Client: The site I want to bind features a phenylalanine in a loop of the anti-sigma F factor antagonist, from Eubacteriales.
The target sequence is: MNLEKKIERLTLFLRLDGELDMHTSDLVRQAIDIEIEKRGIRTVILNLQNVQFIDSSGLGVILGRYKKLLSLGGKLKITNVPPNVYKIMELSGLPKIINFYDDETHAYEEGRRA
My starting minibinder, 91 residues long, is: SKIFKKIEKEIKKIKSPEEGKESLEILKKLFKQLKKLFKSQDAKELVENTGEYIFNKLKKAKNQEELERAKYKLEDLLKMLEKFLKKERNQ

A model of the two together, with the target as the first chain:
Amino acid sequence: MNLEKKIERLTLFLRLDGELDMHTSDLVRQAIDIEIEKRGIRTVILNLQNVQFIDSSGLGVILGRYKKLLSLGGKLKITNVPPNVYKIMELSGLPKIINFYDDETHAYEEGRRA
Amino acid sequence: SKIFKKIEKEIKKIKSPEEGKESLEILKKLFKQLKKLFKSQDAKELVENTGEYIFNKLKKAKNQEELERAKYKLEDLLKMLEKFLKKERNQ
């Protein structure tokens, strides 16, 4: 699992490459939590373009970080989800809870009106 | 359903990477039966495509660690599919 971080105007762009599962979920959790703690990040855009597989642990870390950010008045947004990964997420009901976007630009611009 | 139990039993029998390769054809046949239980075309495609991804991991496993990771993926997928099938049948 490789992680790429980019921060712009208190938004963390986190780009995952590989499998999001029981062996990698903690890396994703730590990557988000450190930016919340150190930089006061409250909006996270999670880019799944290069994710080949997700399991229940990966779904759990995404939901857990969504809930943590929400409790802090923030938001988790998901982008670029490959079709096979999206079907797993849909089975679990995640799209009913978390907002999905085609790309990072749409996710970043949504909610910045007004 | 009995098909979930059959697949779980087959997974548990696998104790080595060699046994994992031997079980591939049986597991593929059982997954074809599993696929037929779902009404949703998206669920059918998930069983097929994610199943194929995991079977490839099982086929390529070179050591015990890679074997156990592939077995866990299969078990986790079955749990998610079983939950979804219960929802599909209650609608």

Consultant: That is the target's F53. Your binder's third and fourth helices cover it and reach the target's acidic E19 and D21, along with a helix bearing K87, I88 and L91. Every structure and verdict here comes from computation, with no affinity measured.

Client: The first round is D42I with N49G. The binder's D42 lies against the target's K87 and near E90, while N49 has no steady partner. Does the pair improve affinity?

Consultant: Yes, predicted affinity is better, and both edits carry forward. I42 rests against the target's K87 and E90, though the binder's K73 loses its salt bridge to the target's D21. Removing an acid from beside another acid probably relieves repulsion, but this round cannot separate the edits.

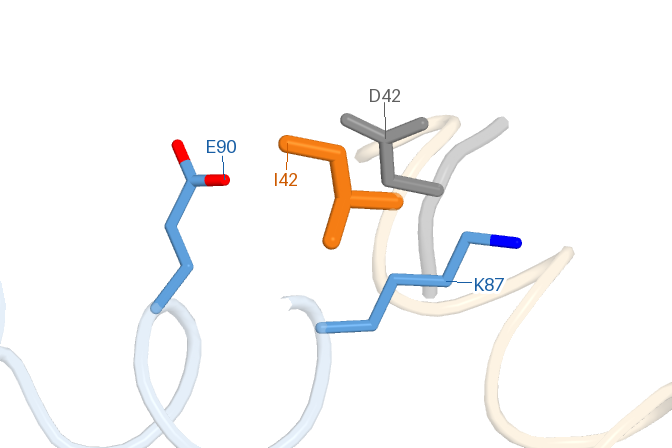
D42I beside the target's K87 and E90, with the old side chain gray, the new one orange and target residues blue. In every panel, a dashed line is a polar contact in that particular model; some don't hold up in repeat predictions, and the text doesn't count them.

Client: Next are K57N and K73H. Both binder lysines form salt bridges with the target's E19, and K73 also touches F53. Beneficial, detrimental or neutral?

Consultant: Strongly detrimental, as predicted. N57 hydrogen-bonds to the target's E19 and H73 to D21, while the binder's R69 bridges both acids. Mostly neutral side chains seem poor substitutes for lysines at this acidic loop.

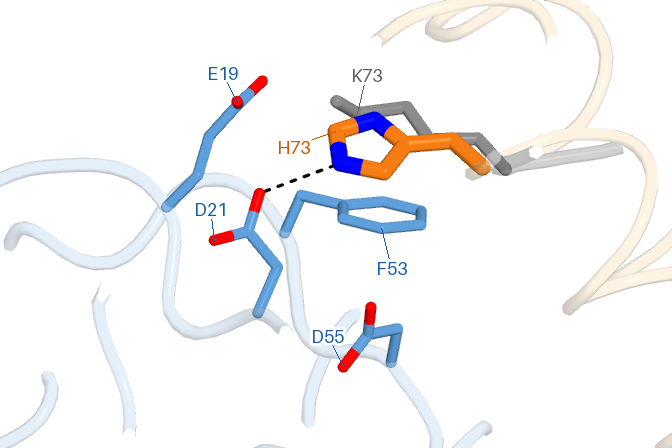
K73H with the target's E19, D21, F53 and D55.

Client: What verdict would you give Y72L with K73Y? The binder's Y72 leans on the target's M22, and K73 meets E19 and F53.

Consultant: Unfavourable; modelled binding goes down. L72 loses the target's M22, while Y73 touches F53 and hydrogen-bonds to E19 and D21. The lost packing or the lost charge could be responsible.

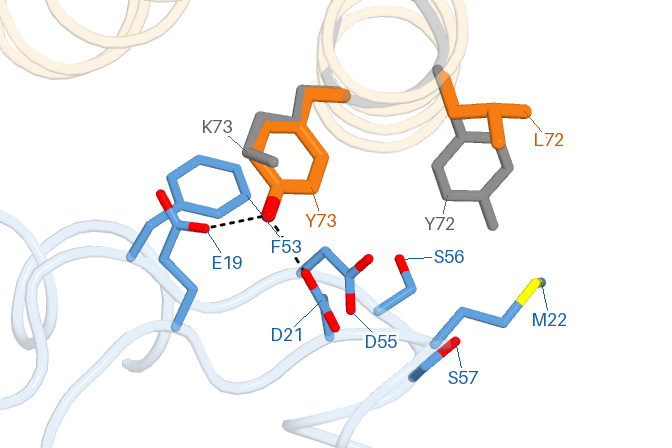
K73Y and Y72L near the target's E19, D21, M22 and F53.

Client: Is I42N with G49N an upgrade on the best design so far? The binder's I42 contacts the target's K87 and E90, and G49 has no regular contact.

Consultant: No, it's a predicted sideways move, so it isn't kept. N42 hydrogen-bonds to the target's E90 and N49 to N84, and the binder's K73 regains D21. This variant differs from the start only at position 42, suggesting that shedding the acid matters more than adding isoleucine.

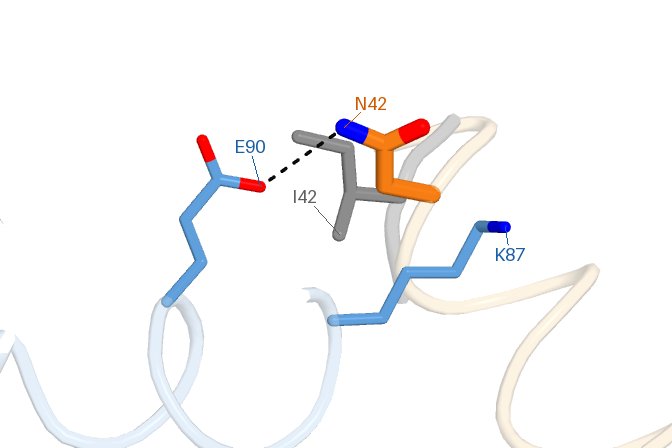
I42N beside the target's K87 and E90.

Client: The binder's Y53 hydrogen-bonds to the target's E19 and lies along Q52 and F53. Its D76 hydrogen-bonds to the target's S56, side chain and backbone, close to the acidic D55. Do Y53H and D76S improve affinity?

Consultant: No, expected affinity is far poorer. No reliable bound arrangement emerges, so I can't describe new contacts. Both replacements are shorter and may fail to reach their partners.

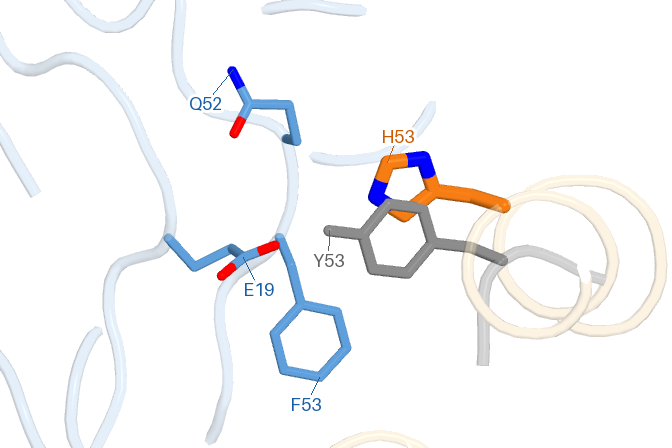
Y53H with the target's E19, Q52 and F53.

Client: Which label fits D76P with F84T? The binder's D76 holds the target's S56, and F84 sits against L91.

Consultant: Detrimental, by a wide predicted margin, and the binder's placement is uncertain. Proline cannot reproduce aspartate's hydrogen bonds and tends to disrupt helices, while threonine offers less nonpolar surface than phenylalanine. Either could contribute.

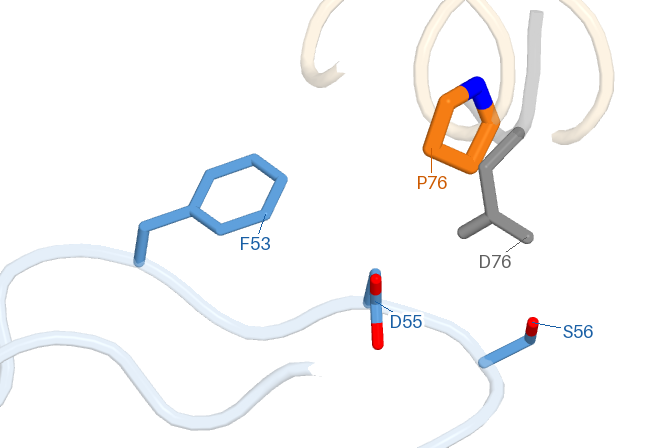
D76P near the target's F53, D55 and S56.

Client: Your verdict on K73R with M80Y? The binder's K73 pairs with the target's E19 and touches F53, while M80 meets I88.

Consultant: Unfavourable; computed binding falls sharply. R73 bridges the target's E19 and D21. Y80 touches L59, I88, L91 and S92, hydrogen-bonding to the backbone of I88 and S92. The binder's K57 loses its bridge to E19, so perhaps the larger side chains disturb the fit, but the contacts hardly explain such a drop.

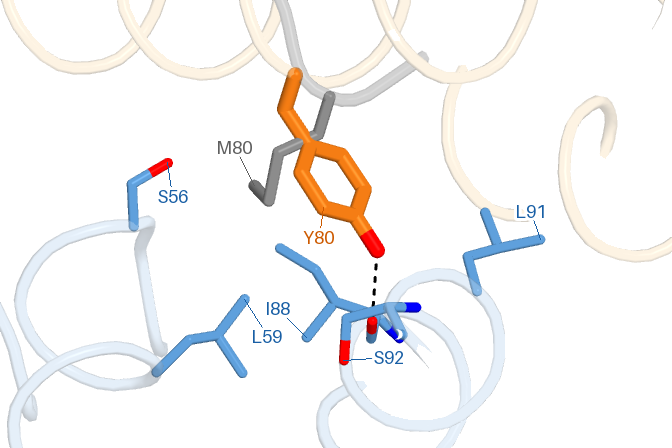
M80Y among the target's S56, L59, I88, L91 and S92.

Client: Is K73G with F84Y an upgrade? Those binder residues meet the target's E19 and F53, and its L91, respectively.

Consultant: No, it's a large predicted downgrade. G73 loses its contacts, Y84 still touches the target's L91, and the binder's R69 gains a hydrogen bond to the target's H23. Glycine gives up charge, packing and helix stability, making it the likelier cause, though tyrosine's hydroxyl may also cost something.

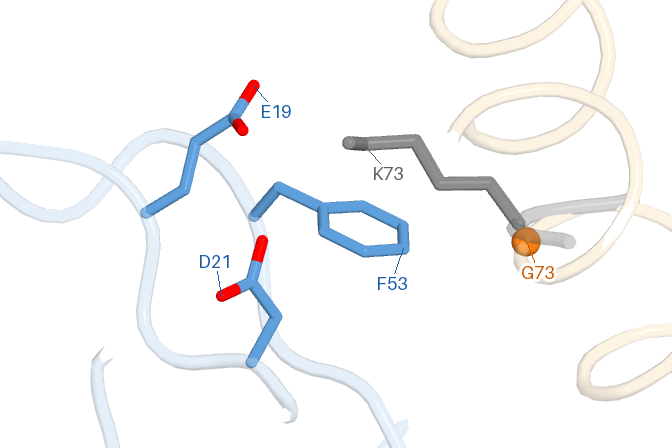
K73G with the target's E19, D21 and F53.

Client: The binder's A43 just grazes the target's L91, and I54 rests on F53. Do A43L and I54R give better affinity?

Consultant: No, predicted affinity is much poorer, with no dependable docking to inspect. Leucine may crowd a tight spot, and arginine puts a charge where a compact nonpolar side chain met the ring.

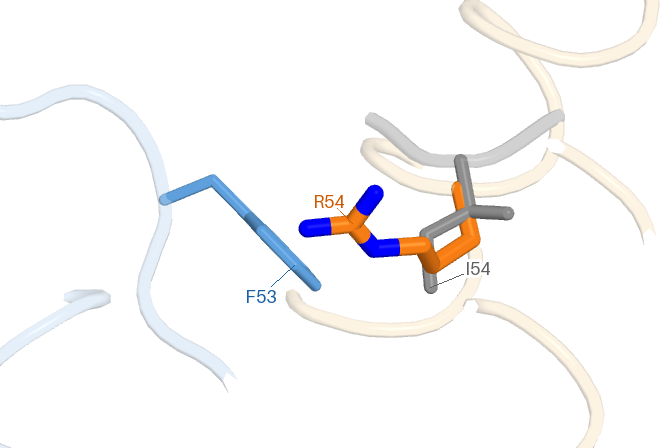
I54R by the target's F53, with the variant laid onto the earlier design's pose.

Client: How would you label I42N with G49D? The binder's I42 lies against the target's K87 and E90, and G49 has no settled partner.

Consultant: Neutral in the prediction, and not retained. N42 hydrogen-bonds to the target's E90, and D49 forms a salt bridge with K87. That bridge may gain little over contact with water, or the edits may offset each other.

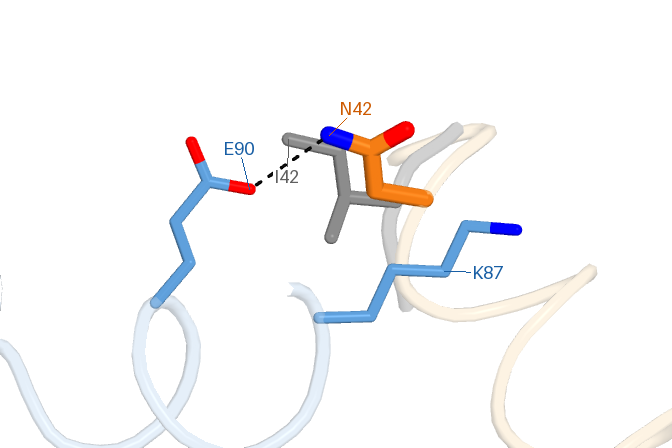
I42N next to the target's K87 and E90.

Client: What about A43V with G49A? The binder's A43 only brushes the target's L91, and G49 makes no lasting contact.

Consultant: Unfavourable; expected binding declines. V43 presses on the target's L91 and A49 skims N84, but the binder's I42 loses E90 and E45 loses its bridge to K87. Since position 49 has accepted larger residues, I suspect the branched valine nudges the helix, though it isn't isolated.

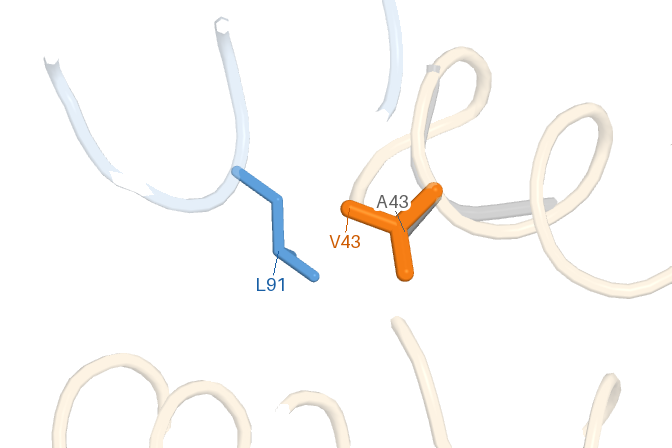
A43V against the target's L91.

Client: Is I42A with E45A an upgrade? The binder's I42 touches the target's K87 and E90, while E45 lies along K87 and forms a salt bridge with it.

Consultant: No, it's a steep downgrade as modelled. A42 scarcely reaches the target's E90, A45 touches K87 without the charge pairing, and the binder's L46 loses K87. Trimming both side chains probably leaves that lysine poorly held.

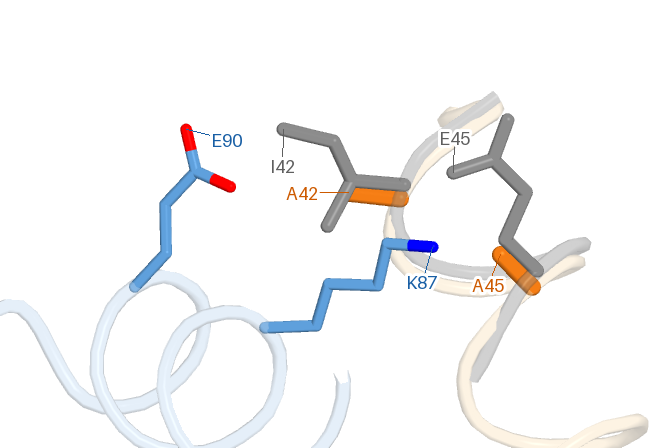
I42A and E45A with the target's K87 and E90.

Client: Do E45K and Y53F improve affinity? The binder's E45 pairs with the target's K87, and Y53 hydrogen-bonds to E19 while touching Q52 and F53.

Consultant: No, computed affinity is far poorer. Both keep their packing, and the binder's K73 regains the target's D21. But K45 sets a positive charge beside the target's K87, and the new phenylalanine lacks a hydroxyl for E19. Either change could account for it.

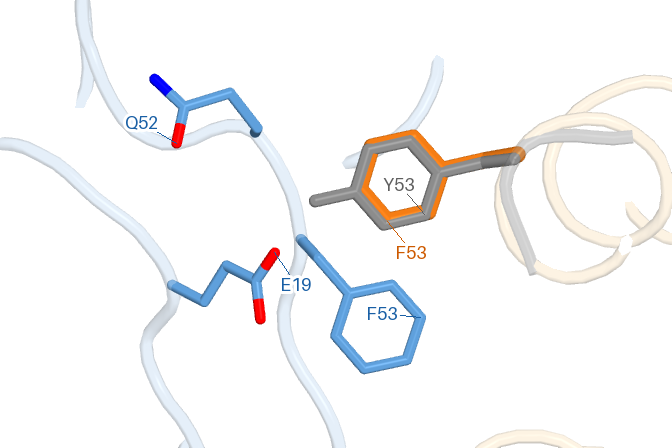
The binder's Y53F with the target's E19, Q52 and F53.

Client: Choose a label for D76N with F84Q. The binder's D76 bonds to the target's S56 near D55, and F84 covers L91.

Consultant: Heavily detrimental, according to the prediction. N76 keeps the hydrogen bonds to the target's S56 and touches D55 without a like charge, while Q84 still reaches L91. The contacts reveal no obvious fault. Aspartate may be the stronger hydrogen-bond acceptor, or polar glutamine may suit leucine poorly.

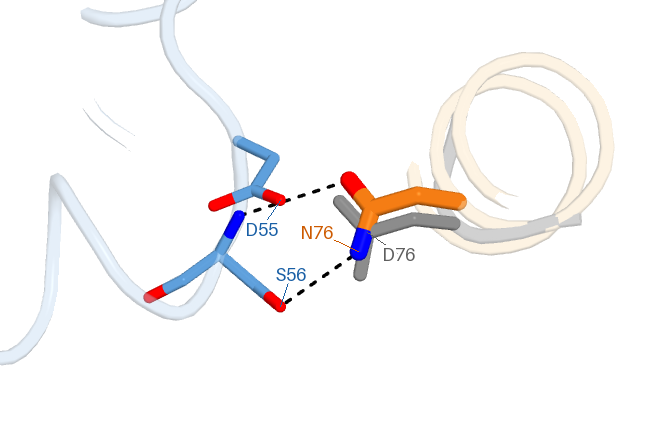
D76N beside the target's D55 and S56.

Client: What is the verdict on E75L with L77F? Both sit in the binder's fourth helix, without steady target contacts.

Consultant: Favourable; predicted binding goes up, and both carry forward. Neither new residue makes regular contact either. However, the binder's I42 trades the target's E90 for L91, and F84 adds S92. I infer an indirect effect on how the helices sit, without knowing which edit drives it.

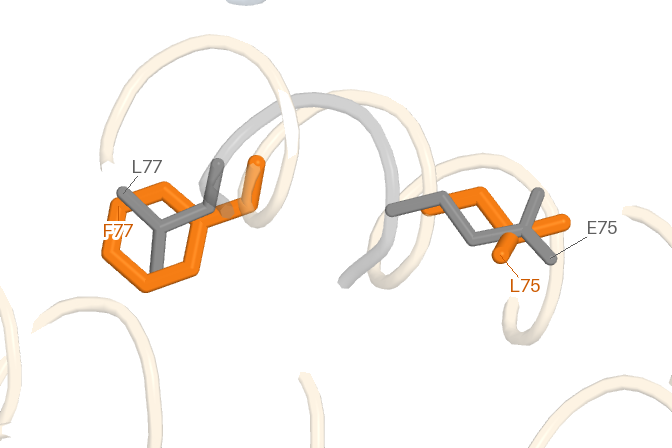
E75L and L77F, with no target residue close enough to draw.

Client: Is I42T with G49D an upgrade on that design? The binder's I42 now meets the target's K87 and L91, and G49 remains unpartnered.

Consultant: No, the prediction makes it a sideways move, and it is set aside. T42 keeps both contacts, D49 bridges to the target's K87, and the binder's Y53 also leans on E19. Threonine, branched like isoleucine, seems an adequate stand-in.

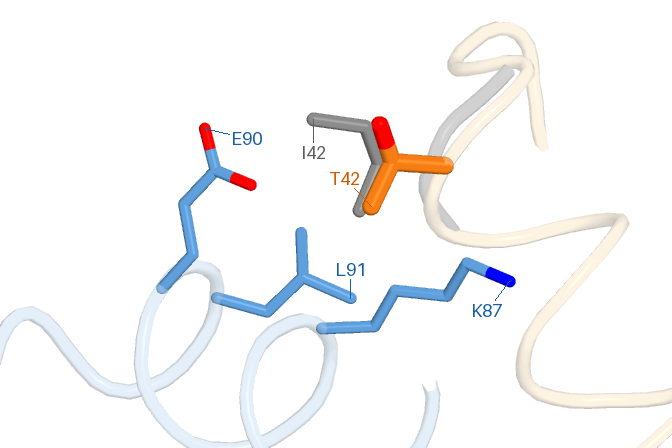
I42T with the target's K87, E90 and L91.

Client: Does I42N with G49N give better affinity here? Again, the binder's I42 touches the target's K87 and L91, while G49 has no steady contact.

Consultant: No, expected affinity is about equal. N42 touches the target's K87 and hydrogen-bonds to E90, and N49 grazes N84. The binder's T50 gains a hydrogen bond to N84, and Y53 rests on E19. Polar contacts may be compensating for the lost L91 packing.

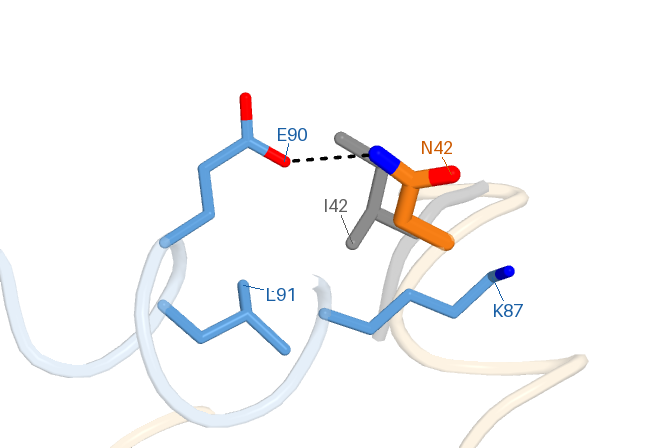
I42N near the target's K87, E90 and L91.

Client: Which design comes out best overall?

Consultant: The one carrying D42I, N49G, E75L and L77F. It is predicted to bind better than the start, with a confidently modelled interface.
Its sequence is: SKIFKKIEKEIKKIKSPEEGKESLEILKKLFKQLKKLFKSQIAKELVEGTGEYIFNKLKKAKNQEELERAKYKLLDFLKMLEKFLKKERNQ

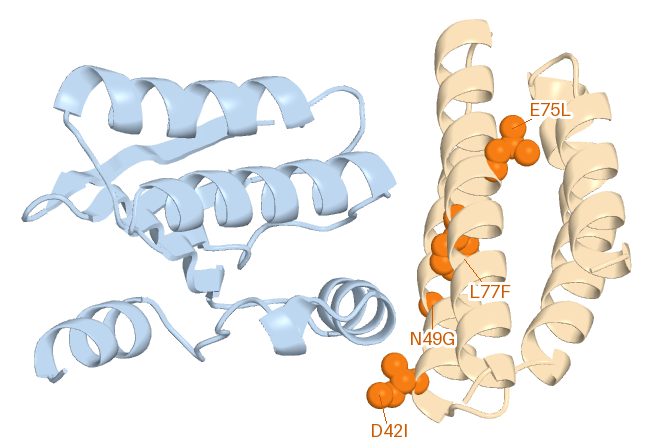
The final complex, with the target pale blue, the binder pale orange and side chains that differ from the start as orange spheres.

Client: So what does this target want from a binder?

Consultant: The predictions favor nonpolar cover for its hydrophobic residues, with matching charges alongside, although paired edits leave individual contributions uncertain. The binder's T50, Y53, I54 and K73 surround the target's F53. At the target's E19 and D21, the favored arrangement has binder lysines at 57 and 73, with the Y53 hydroxyl reaching E19.

They also favor keeping the binder's Y72 on the target's M22, D76 bonded to S56, and a flexible methionine at 80, which ends up against D55 and S56. The target's K87, I88 and L91 suit nonpolar packing from the binder's L46 and F84, a small residue at 43, and glutamate at 45 beside K87.

Binder position 42 accepts isoleucine, threonine or asparagine, and 49 accepts glycine, asparagine or aspartate. Leucine at 75 with phenylalanine at 77 appears to help indirectly. The predictions argue against an acid at 42, a positive charge at 45 or 54, extra bulk at 43 or 80, and giving up the lysines or the aromatic packing for new hydrogen bonds.